The surface this antibody covers belongs to a bacterial nucleotidyltransferase domain-containing protein. It runs across helices, strands and the loops between them, mixing exposed aromatic and aliphatic side chains with a good many acidic ones. Our binder is an Fv, the paired variable domains of a heavy and a light chain. Every structure and binding effect we will discuss is computed, and none is measured.

Here is the target: MAPVDISKVKSFLAEKEKKRERQLKERLKKAHADFLSIVRMIIDKYNPRKIYQWGSLIHSEHFSELSDIDIALEGISSVEQLFQLYGDAMKMTDFPLDIVEIEKLEPEFRKIIIEHGKLIYEREDKNIGSD

And here is the starting Fv: VH: EVQLVQSGAEVKKPGESLKISCKGSGYTFTEYFIGWVRQMPGKGLEWMGVIYPYNSVTRYSPSFQGQVTISADKSISTAYLQWSSLKASDTAMYYCARQPTNGLSPRTSHVMYVWGKGTTVTVSS VL: QSVLTQPPSASGTPGQRVTISCSGSSSNIGGSRVYWYQQLPGTAPKLFIYRNNIRLSGVPDRFSGSKSGTSASLAISGLRSEDEADYYCAAFDDSLGAGVFGTGTKVTVL

Co-folded model of the target and the binder:
């Protein structure tokens, strides 16, 4: 029985881990690019009041191959527009997509998003923002 | 506050029809799904189906497709679960629960935070 | 049809740690978040753990949720008599296109 070559086993395991790290990094890049494209589309087409980023895209150390793109919206009240918005966003990514409406969340869920998320867009109110 | 008020207990015989109700209050009824859950005596929770009261689009679990009818009357903020011909095996507790639309994402819309107290249905000869 | 499988029962003496498993597949737990419901005797289920591991208001910190691969777990450290209830995991299943409940676990305090 030939002895096991420890250095070959270590080298194999190191290369396997390096490949995994590279693949996760590329998936994170793609997820973030899709997120930005979706946010831009939402702003341009649907004119929301606020957009928050939350979930695994904020905490990249917890990102996995199956993590959702998580977006929270405020200021879109039309049910027809929300249907269209979600349909448009679904076409822009192959990642699982979670879009929630802040006004329709239970208060406790809303608090979680505000405390753990990042406000990334807020529409300027013309009645207040006159220069 | 947000509430789902379910209709009272029912005692029926096999072959009879039945329609039980779930009335929502404290929120805009058409902005959320209403789901129905069966719990047979001593058994677990079973998702039966869901309705979007805004447009009355329904979806059923395969196990319940063709066995029950889910409907809603948005003018009175009420969802319904209905049988045309009850069986003894329909004896169970039936819950309604509010489900978020979440931009109609099915992956997150299954969550049930607000529940009715349930309607007991007993079907026996 | 995919079902989230839980042990039918779990038990412990007061102060013990009890763990409830929830076994799924790549079509459900593997690709989505896990929720836990507590059902006290004679009451409607109550959402208890949100998105794998977030305790909702009023849930003692001795309850903790976790997820790994295609399985999830609810742990109760320091078991108390008021923890005697039925516990259900839940997740979205891609192949069914629907949310699914686990088979349920009755926790008994001895």
């Amino acid at each position: 029985m030939a002895p096991v070559d420890i250095s070959k086993v270590k080298s194999f395991l190191a290369e396997k881990e390096k490949k995994r790290e590279r693949q996760l990094k590329e998936r994170l890049k793609k997820a973030h690019a899709d997120f930005l494209s979706i946010v831009r589309m939402i702003i341009d087409k649907y004119n929301p009041r606020k957009i928050y980023q939350w979930g695994s895209l904020i905490h990249s150390e917890h990102f996995s191959e199956l993590s959702d793109i998580d977006i929270a919206l405020e200021g879109i009240s039309s049910v027809e527009q929300l249907f269209q918005l979600y349909g448009d966003a679904m076409k822009m990514t192959d990642f699982p997509l979670d879009i929630v409406e802040i006004e329709k969340l239970e208060p406790e869920f809303r608090k979680i998003i505000i405390e753990h998320g990042k406000l990334i867009y807020e529409r300027e109110d013309k009645n207040i923002g006159s220069d | 506050e947000v509430q789902l008020v379910q209709s009272g207990a029912e005692v029926k015989k096999p072959g009879e029809s039945l329609k039980i109700s779930c009335k929502g209050s404290g929120y805009t009824f058409t902005e959320y799904f209403i789901g129905w859950v069966r719990q047979m005596p001593g058994k677990g929770l079973e998702w039966m189906g869901v309705i979007y009261p805004y447009n009355s689009v329904t979806r059923y679990s395969p196990s319940f497709q063709g066995q029950v009818t889910i409907s809603a009357d948005k003018s009175i903020s009420t969802a319904y679960l209905q049988w045309s011909s009850l069986k003894a095996s329909d004896t169970a507790m039936y819950y309604c629960a509010r489900q978020p639309t979440n931009g109609l994402s099915p992956r997150t819309s299954h969550v049930m935070y607000v529940w009715g107290k349930g309607t007991t249905v007993t079907v026996s000869s | 049809q995919s079902v989230l499988t839980q042990p039918p029962s779990a038990s412990g003496t007061p102060g013990q740690r009890v763990t409830i498993s929830c076994s799924g597949s790549s079509s459900n737990i593997g690709g989505s978040r896990v929720y836990w419901y507590q059902q006290l005797p004679g009451t409607a289920p109550k959402l208890f753990i949100y998105r794998n591991n977030i305790r909702l208001s009023g849930v003692p910190d001795r309850f903790s949720g976790s997820k790994s691969g295609t399985s999830a777990s609810l742990a109760i450290s320091g078991l108390r008599s008021e923890d005697e209830a039925d516990y259900y995991c839940a997740a979205f299943d891609d192949s069914l296109g629907a949310g699914v409940f686990g088979t349920g676990t009755k926790v008994t305090v001895l």

Numbering runs sequentially along each chain and follows no antibody scheme. Residues called heavy or light are the binder's, and all others are the target's.

In the starting model, heavy CDR-H3 lies along the target strand from Leu97 to Glu101 and reaches Phe83 and Tyr86. Light CDR-L2 and the neighboring framework cover Phe109 and Ile112, while light Arg33 and light Arg51 pair with target aspartates. Each round makes a substitution in the baseline, our best design so far, and is compared with it.

We begin with light Gly31Ser, in CDR-L1, where the glycine only grazes Leu66 and Asp68. The modelled interaction stays about the same. The serine brushes Asp68 and Pro96, so one marginal set of contacts seems to have replaced another. We keep the starting design.

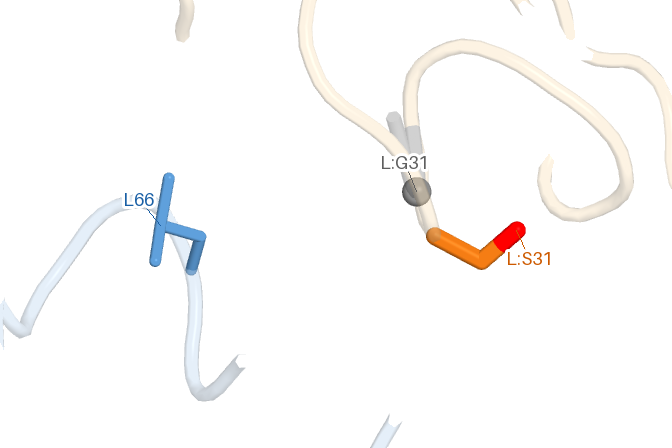
Light Gly31Ser beside target Leu66, with the old side chain in gray, the new one in orange and the target in blue, as in all the close-ups. Here and below, any dashes link polar atoms that lie close in one sampled model; only those that persist from model to model count as bonds in the text.

Now take heavy Ser105Asp, in CDR-H3. The serine rests against Tyr86 and hydrogen-bonds both to that residue and to the backbone of Leu97. This substitution is expected to hurt, and we leave it behind. The variant has no reliable pose, so we can only infer the reason. A serine hydroxyl can donate a hydrogen bond as well as accept one, whereas a carboxylate only accepts, and here it would also bring negative charge close to Asp98.

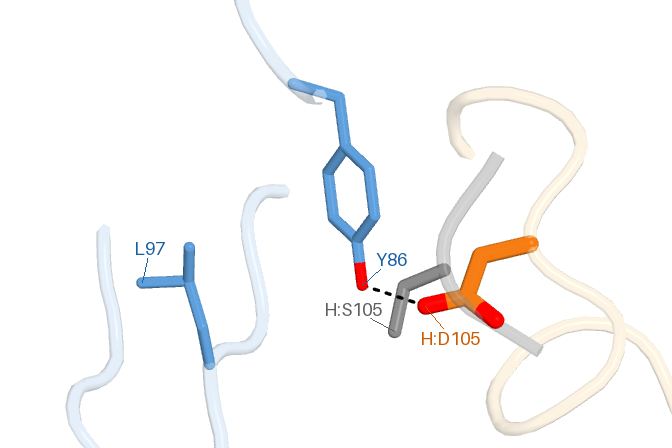
Heavy Ser105Asp with target Tyr86 and Leu97.

Over in CDR-H1, we try heavy Glu31Asp. The glutamate lies against Lys104. The variant is superior by the score and becomes the baseline. Aspartate lies against the same lysine, so the contacts alone do not explain the gain. Possibly the shorter side chain holds its charge near Lys104 with less flexibility to give up.

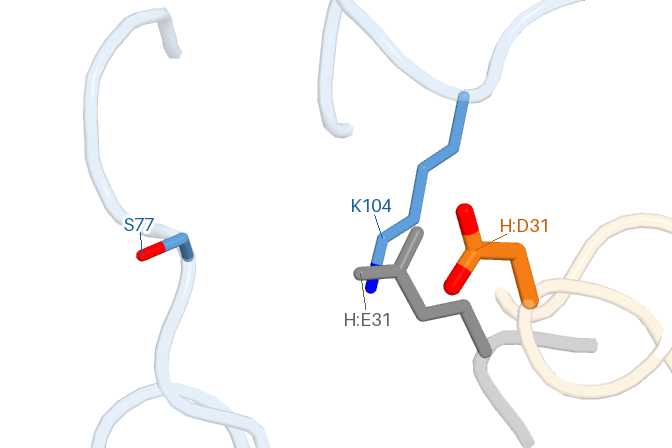
Heavy Glu31Asp with target Ser77 and Lys104.

On this baseline, light Gly31Ser comes up again, and the glycine now has no consistent contact with the target. The predicted binding is essentially unchanged. Serine makes only a glancing approach to Pro96, which suggests that this position sits too far out on the rim for a small side chain to matter. Glycine stays.

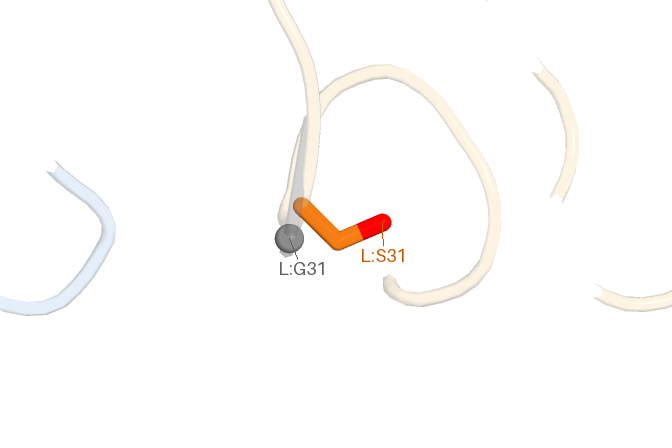
Light Gly31Ser, with no target residue near enough to draw.

Next is heavy Tyr113Leu, at the end of CDR-H3. The tyrosine presses against Glu106 and Phe109 and hydrogen-bonds to Glu108. The modelled interaction gets much weaker, and tyrosine is retained. We have no trustworthy placement for the leucine variant, but the chemistry offers a likely explanation. Tyrosine gives Phe109 a broad aromatic face and gives the neighboring acid a hydroxyl. Leucine is hydrophobic too, but it supplies neither feature.

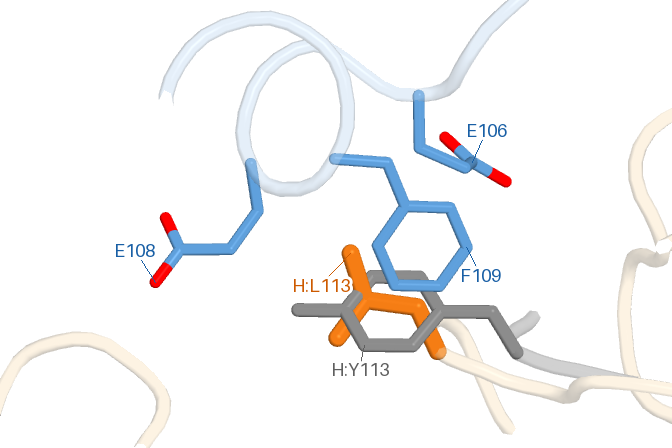
Heavy Tyr113Leu with target Glu106, Glu108 and Phe109.

Heavy Val57Asp takes us to CDR-H2, and to a valine that makes no lasting contact with the target. By the score, the two designs are about level. The aspartate also stays clear of the target, which is probably why a new charge has so little effect here. The baseline stands.

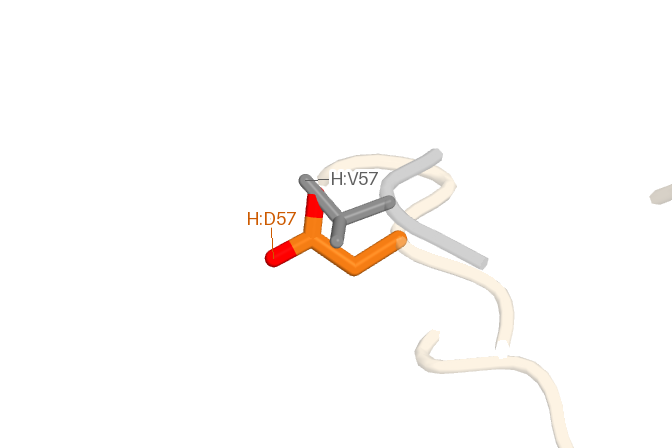
Heavy Val57Asp, where no target residue is close enough to appear.

Back in CDR-H3, consider heavy Arg107Phe. In the baseline, this arginine makes just a light contact with Pro96. The substitution is predicted to destabilize the complex severely, so it is dropped. No dependable pose emerges, and so faint an original contact cannot account for so large a loss. One possibility is that the positive charge matters near the target's aspartates. Another is that the loop cannot hold its shape with an aromatic ring here.

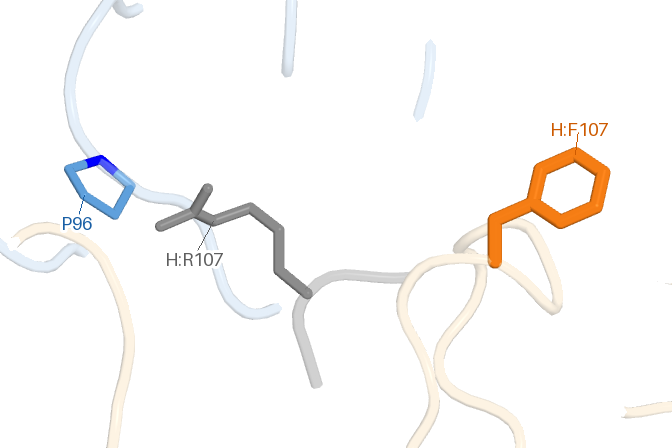
Heavy Arg107Phe overlaid on the earlier design's pose, with target Pro96.

We cross to CDR-L2 for light Leu56Glu. The leucine sits against Glu108 and Phe109. This one is expected to hurt a great deal, and we keep the leucine. The variant cannot be placed with confidence, but two penalties are plausible: Phe109 would lose a nonpolar partner, and the new carboxylate would sit beside that of Glu108.

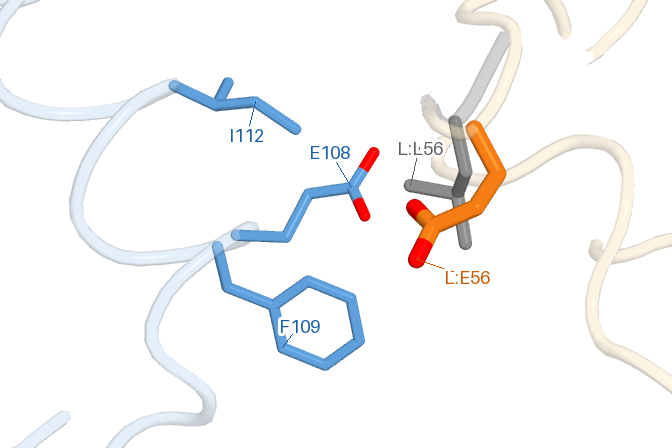
Light Leu56Glu superimposed on the earlier design's pose, with target Glu108, Phe109 and Ile112.

The next round is heavy Tyr32Phe, in CDR-H1. The tyrosine leans on Lys104 and hydrogen-bonds to its backbone. With phenylalanine, the modelled interaction gets stronger, and we carry the substitution forward alongside heavy Asp31. The hydrogen bond is gone, but the ring still meets Lys104 and now reaches Leu105 as well. Presumably that nonpolar contact is worth more than a hydroxyl that must shed water to make its bond.

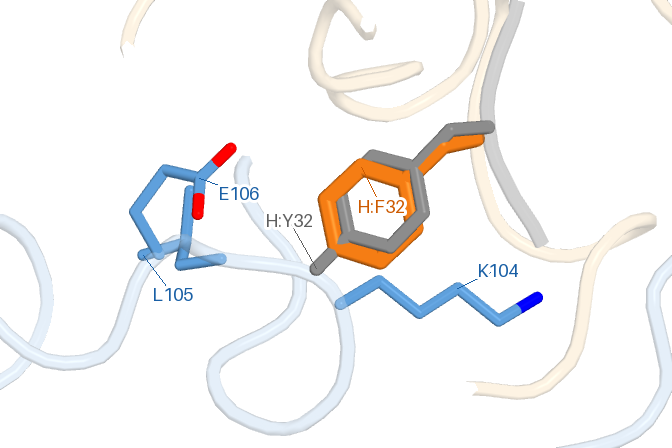
Heavy Tyr32Phe with target Lys104, Leu105 and Glu106.

Now we apply the same chemistry in CDR-H2, with heavy Tyr54Phe. This tyrosine touches Val79 and hydrogen-bonds to Glu80. The variant is inferior by the score and is set aside. Phenylalanine holds no steady contact, and elsewhere heavy Asp31 loses its packing against Lys104. The hydroxyl may be what holds this ring against the target, so that without it the ring finds nothing else to rest on. Notice how removing the same group has opposite predicted effects at two sites.

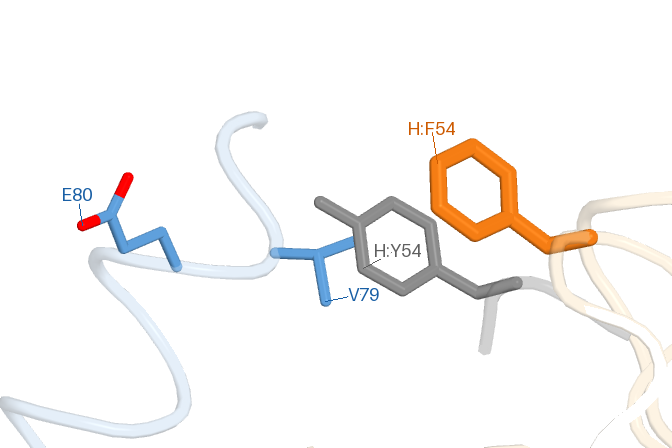
Heavy Tyr54Phe with target Val79 and Glu80.

Heavy Gln99Asn shortens a side chain near the base of CDR-H3, one with no persistent target contact. It is predicted to stabilize the complex greatly, and it joins the baseline. Asparagine does not engage the target either, but the pose shifts. Heavy Val2 now meets Glu106, heavy Pro100 meets Phe109, and heavy Thr101 meets Val100. In exchange, packing is lost between heavy Phe32 and Lys104, heavy Val111 and Phe109, and heavy Tyr113 and Glu106. The effect therefore looks indirect: the shorter amide may reshape the loop so that its neighbors seat better. We cannot assign the gain to any one of the new contacts.

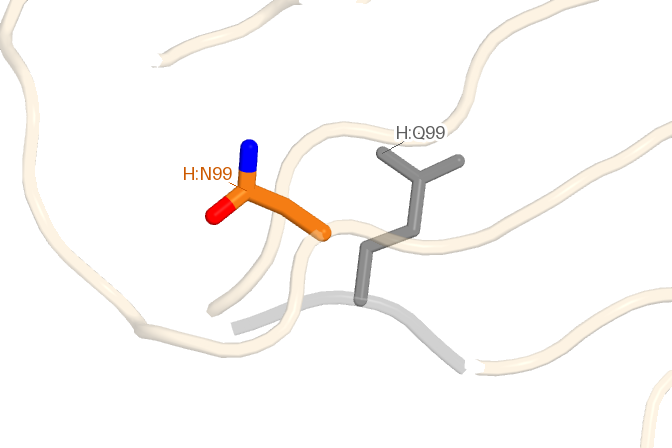
Heavy Gln99Asn, with no target residue within drawing range.

We return to CDR-H2 for heavy Tyr54Ile. In the current pose, the tyrosine lies against Val79 and Glu80 and still hydrogen-bonds to the glutamate. The substitution is expected neither to help nor to hurt appreciably, so tyrosine remains. Isoleucine finds Phe83 instead, while light Tyr50 loses contact with Trp54. The hydrogen bond, then, appears to be dispensable if the replacement finds another partner, as isoleucine does and phenylalanine did not. Bear in mind, though, that those two were tried on different baselines.

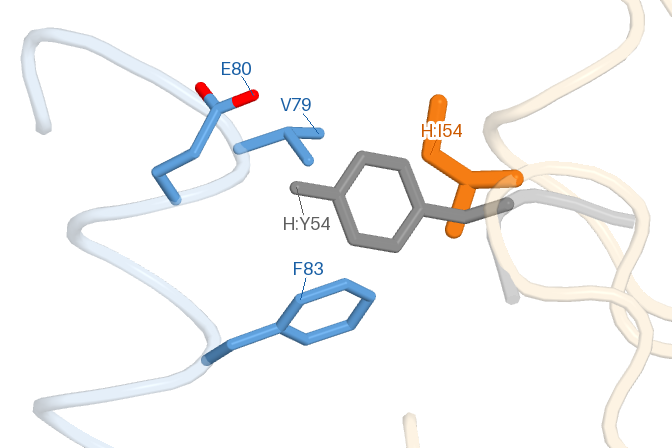
Heavy Tyr54Ile with target Val79, Glu80 and Phe83.

Light Asn53Gly removes a CDR-L2 side chain that has no regular contact with the target. The modelled interaction holds about steady, and the baseline is unchanged. Glycine makes no contact either, so the asparagine was probably contributing little.

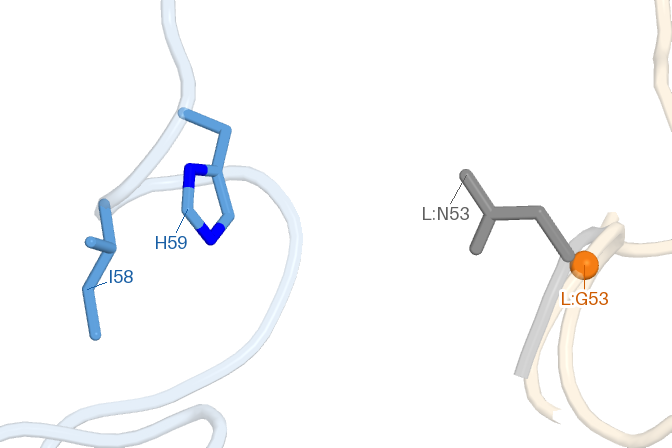
Light Asn53Gly with target Ile58 and His59.

At the same position, light Asn53Phe puts a large ring in place of that unengaged asparagine. Again the result is roughly a tie by the score, and we keep asparagine. The ring only skims His116, and elsewhere heavy Tyr52 loses its contact with Phe83. With both glycine and phenylalanine tolerated, the position seems to lie outside the working interface.

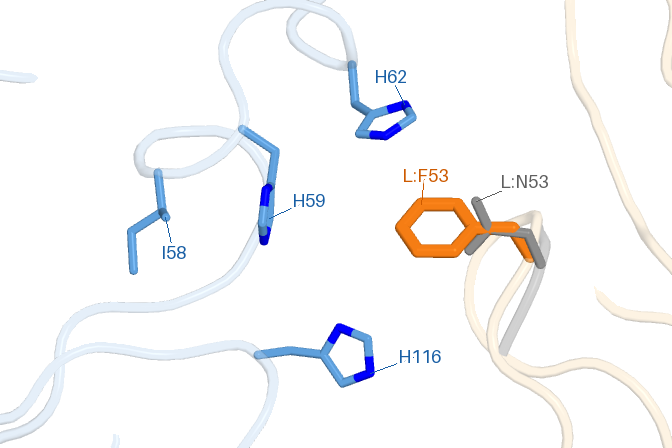
Light Asn53Phe with target Ile58, His59, His62 and His116.

That leaves our best design, heavy Glu31Asp + Tyr32Phe + Gln99Asn with the light chain untouched. It is far superior to the start by the score, and its interface is predicted with confidence. Its sequences are: VH: EVQLVQSGAEVKKPGESLKISCKGSGYTFTDFFIGWVRQMPGKGLEWMGVIYPYNSVTRYSPSFQGQVTISADKSISTAYLQWSSLKASDTAMYYCARNPTNGLSPRTSHVMYVWGKGTTVTVSS VL: QSVLTQPPSASGTPGQRVTISCSGSSSNIGGSRVYWYQQLPGTAPKLFIYRNNIRLSGVPDRFSGSKSGTSASLAISGLRSEDEADYYCAAFDDSLGAGVFGTGTKVTVL

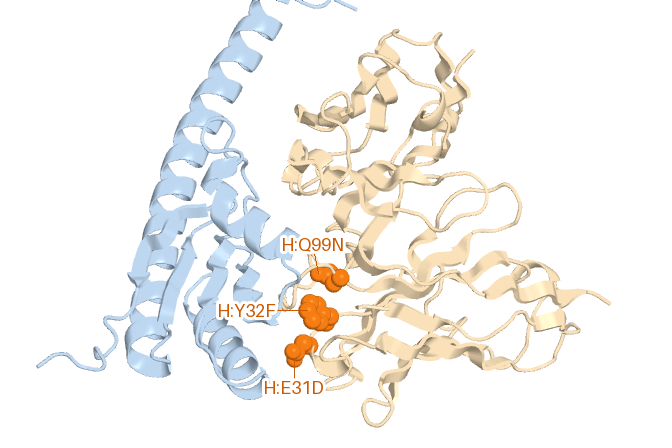
The final complex, with the target in pale blue, the binder in pale orange and the side chains that differ from the start as orange spheres.

So what does this target want from a binder? The predictions favor covering Phe109 and Ile112 with aromatic and aliphatic side chains. Heavy Tyr113 and light Leu56 are the best-tested examples, and heavy Pro100, light Tyr50 and light Ile54 complete the cover. They also favor a nonpolar ring at heavy 32 against Leu105, with a short acid at heavy 31, which forms a salt bridge to Lys104 in the final model. Near Val79, Glu80 and Phe83, either tyrosine or isoleucine serves at heavy 54, with heavy Tyr52 and heavy Leu104 meeting Phe83.

The target's acids are met by arginines in the final model: heavy Arg98 at Glu106, light Arg33 at Asp68 and Asp70, light Arg51 at Asp70, and heavy Arg107, which now bridges to Asp68. Of these, only heavy Arg107 was tested. Within CDR-H3, the predictions favor the small, neutral serine at heavy 105 and asparagine at heavy 99, a position that matters without touching the target.

They argue against new negative charge at heavy 105 or light 56, against leucine at heavy 113, and against phenylalanine at heavy 107 or heavy 54. The substitutions tried at light 31, light 53 and heavy 57 make little predicted difference.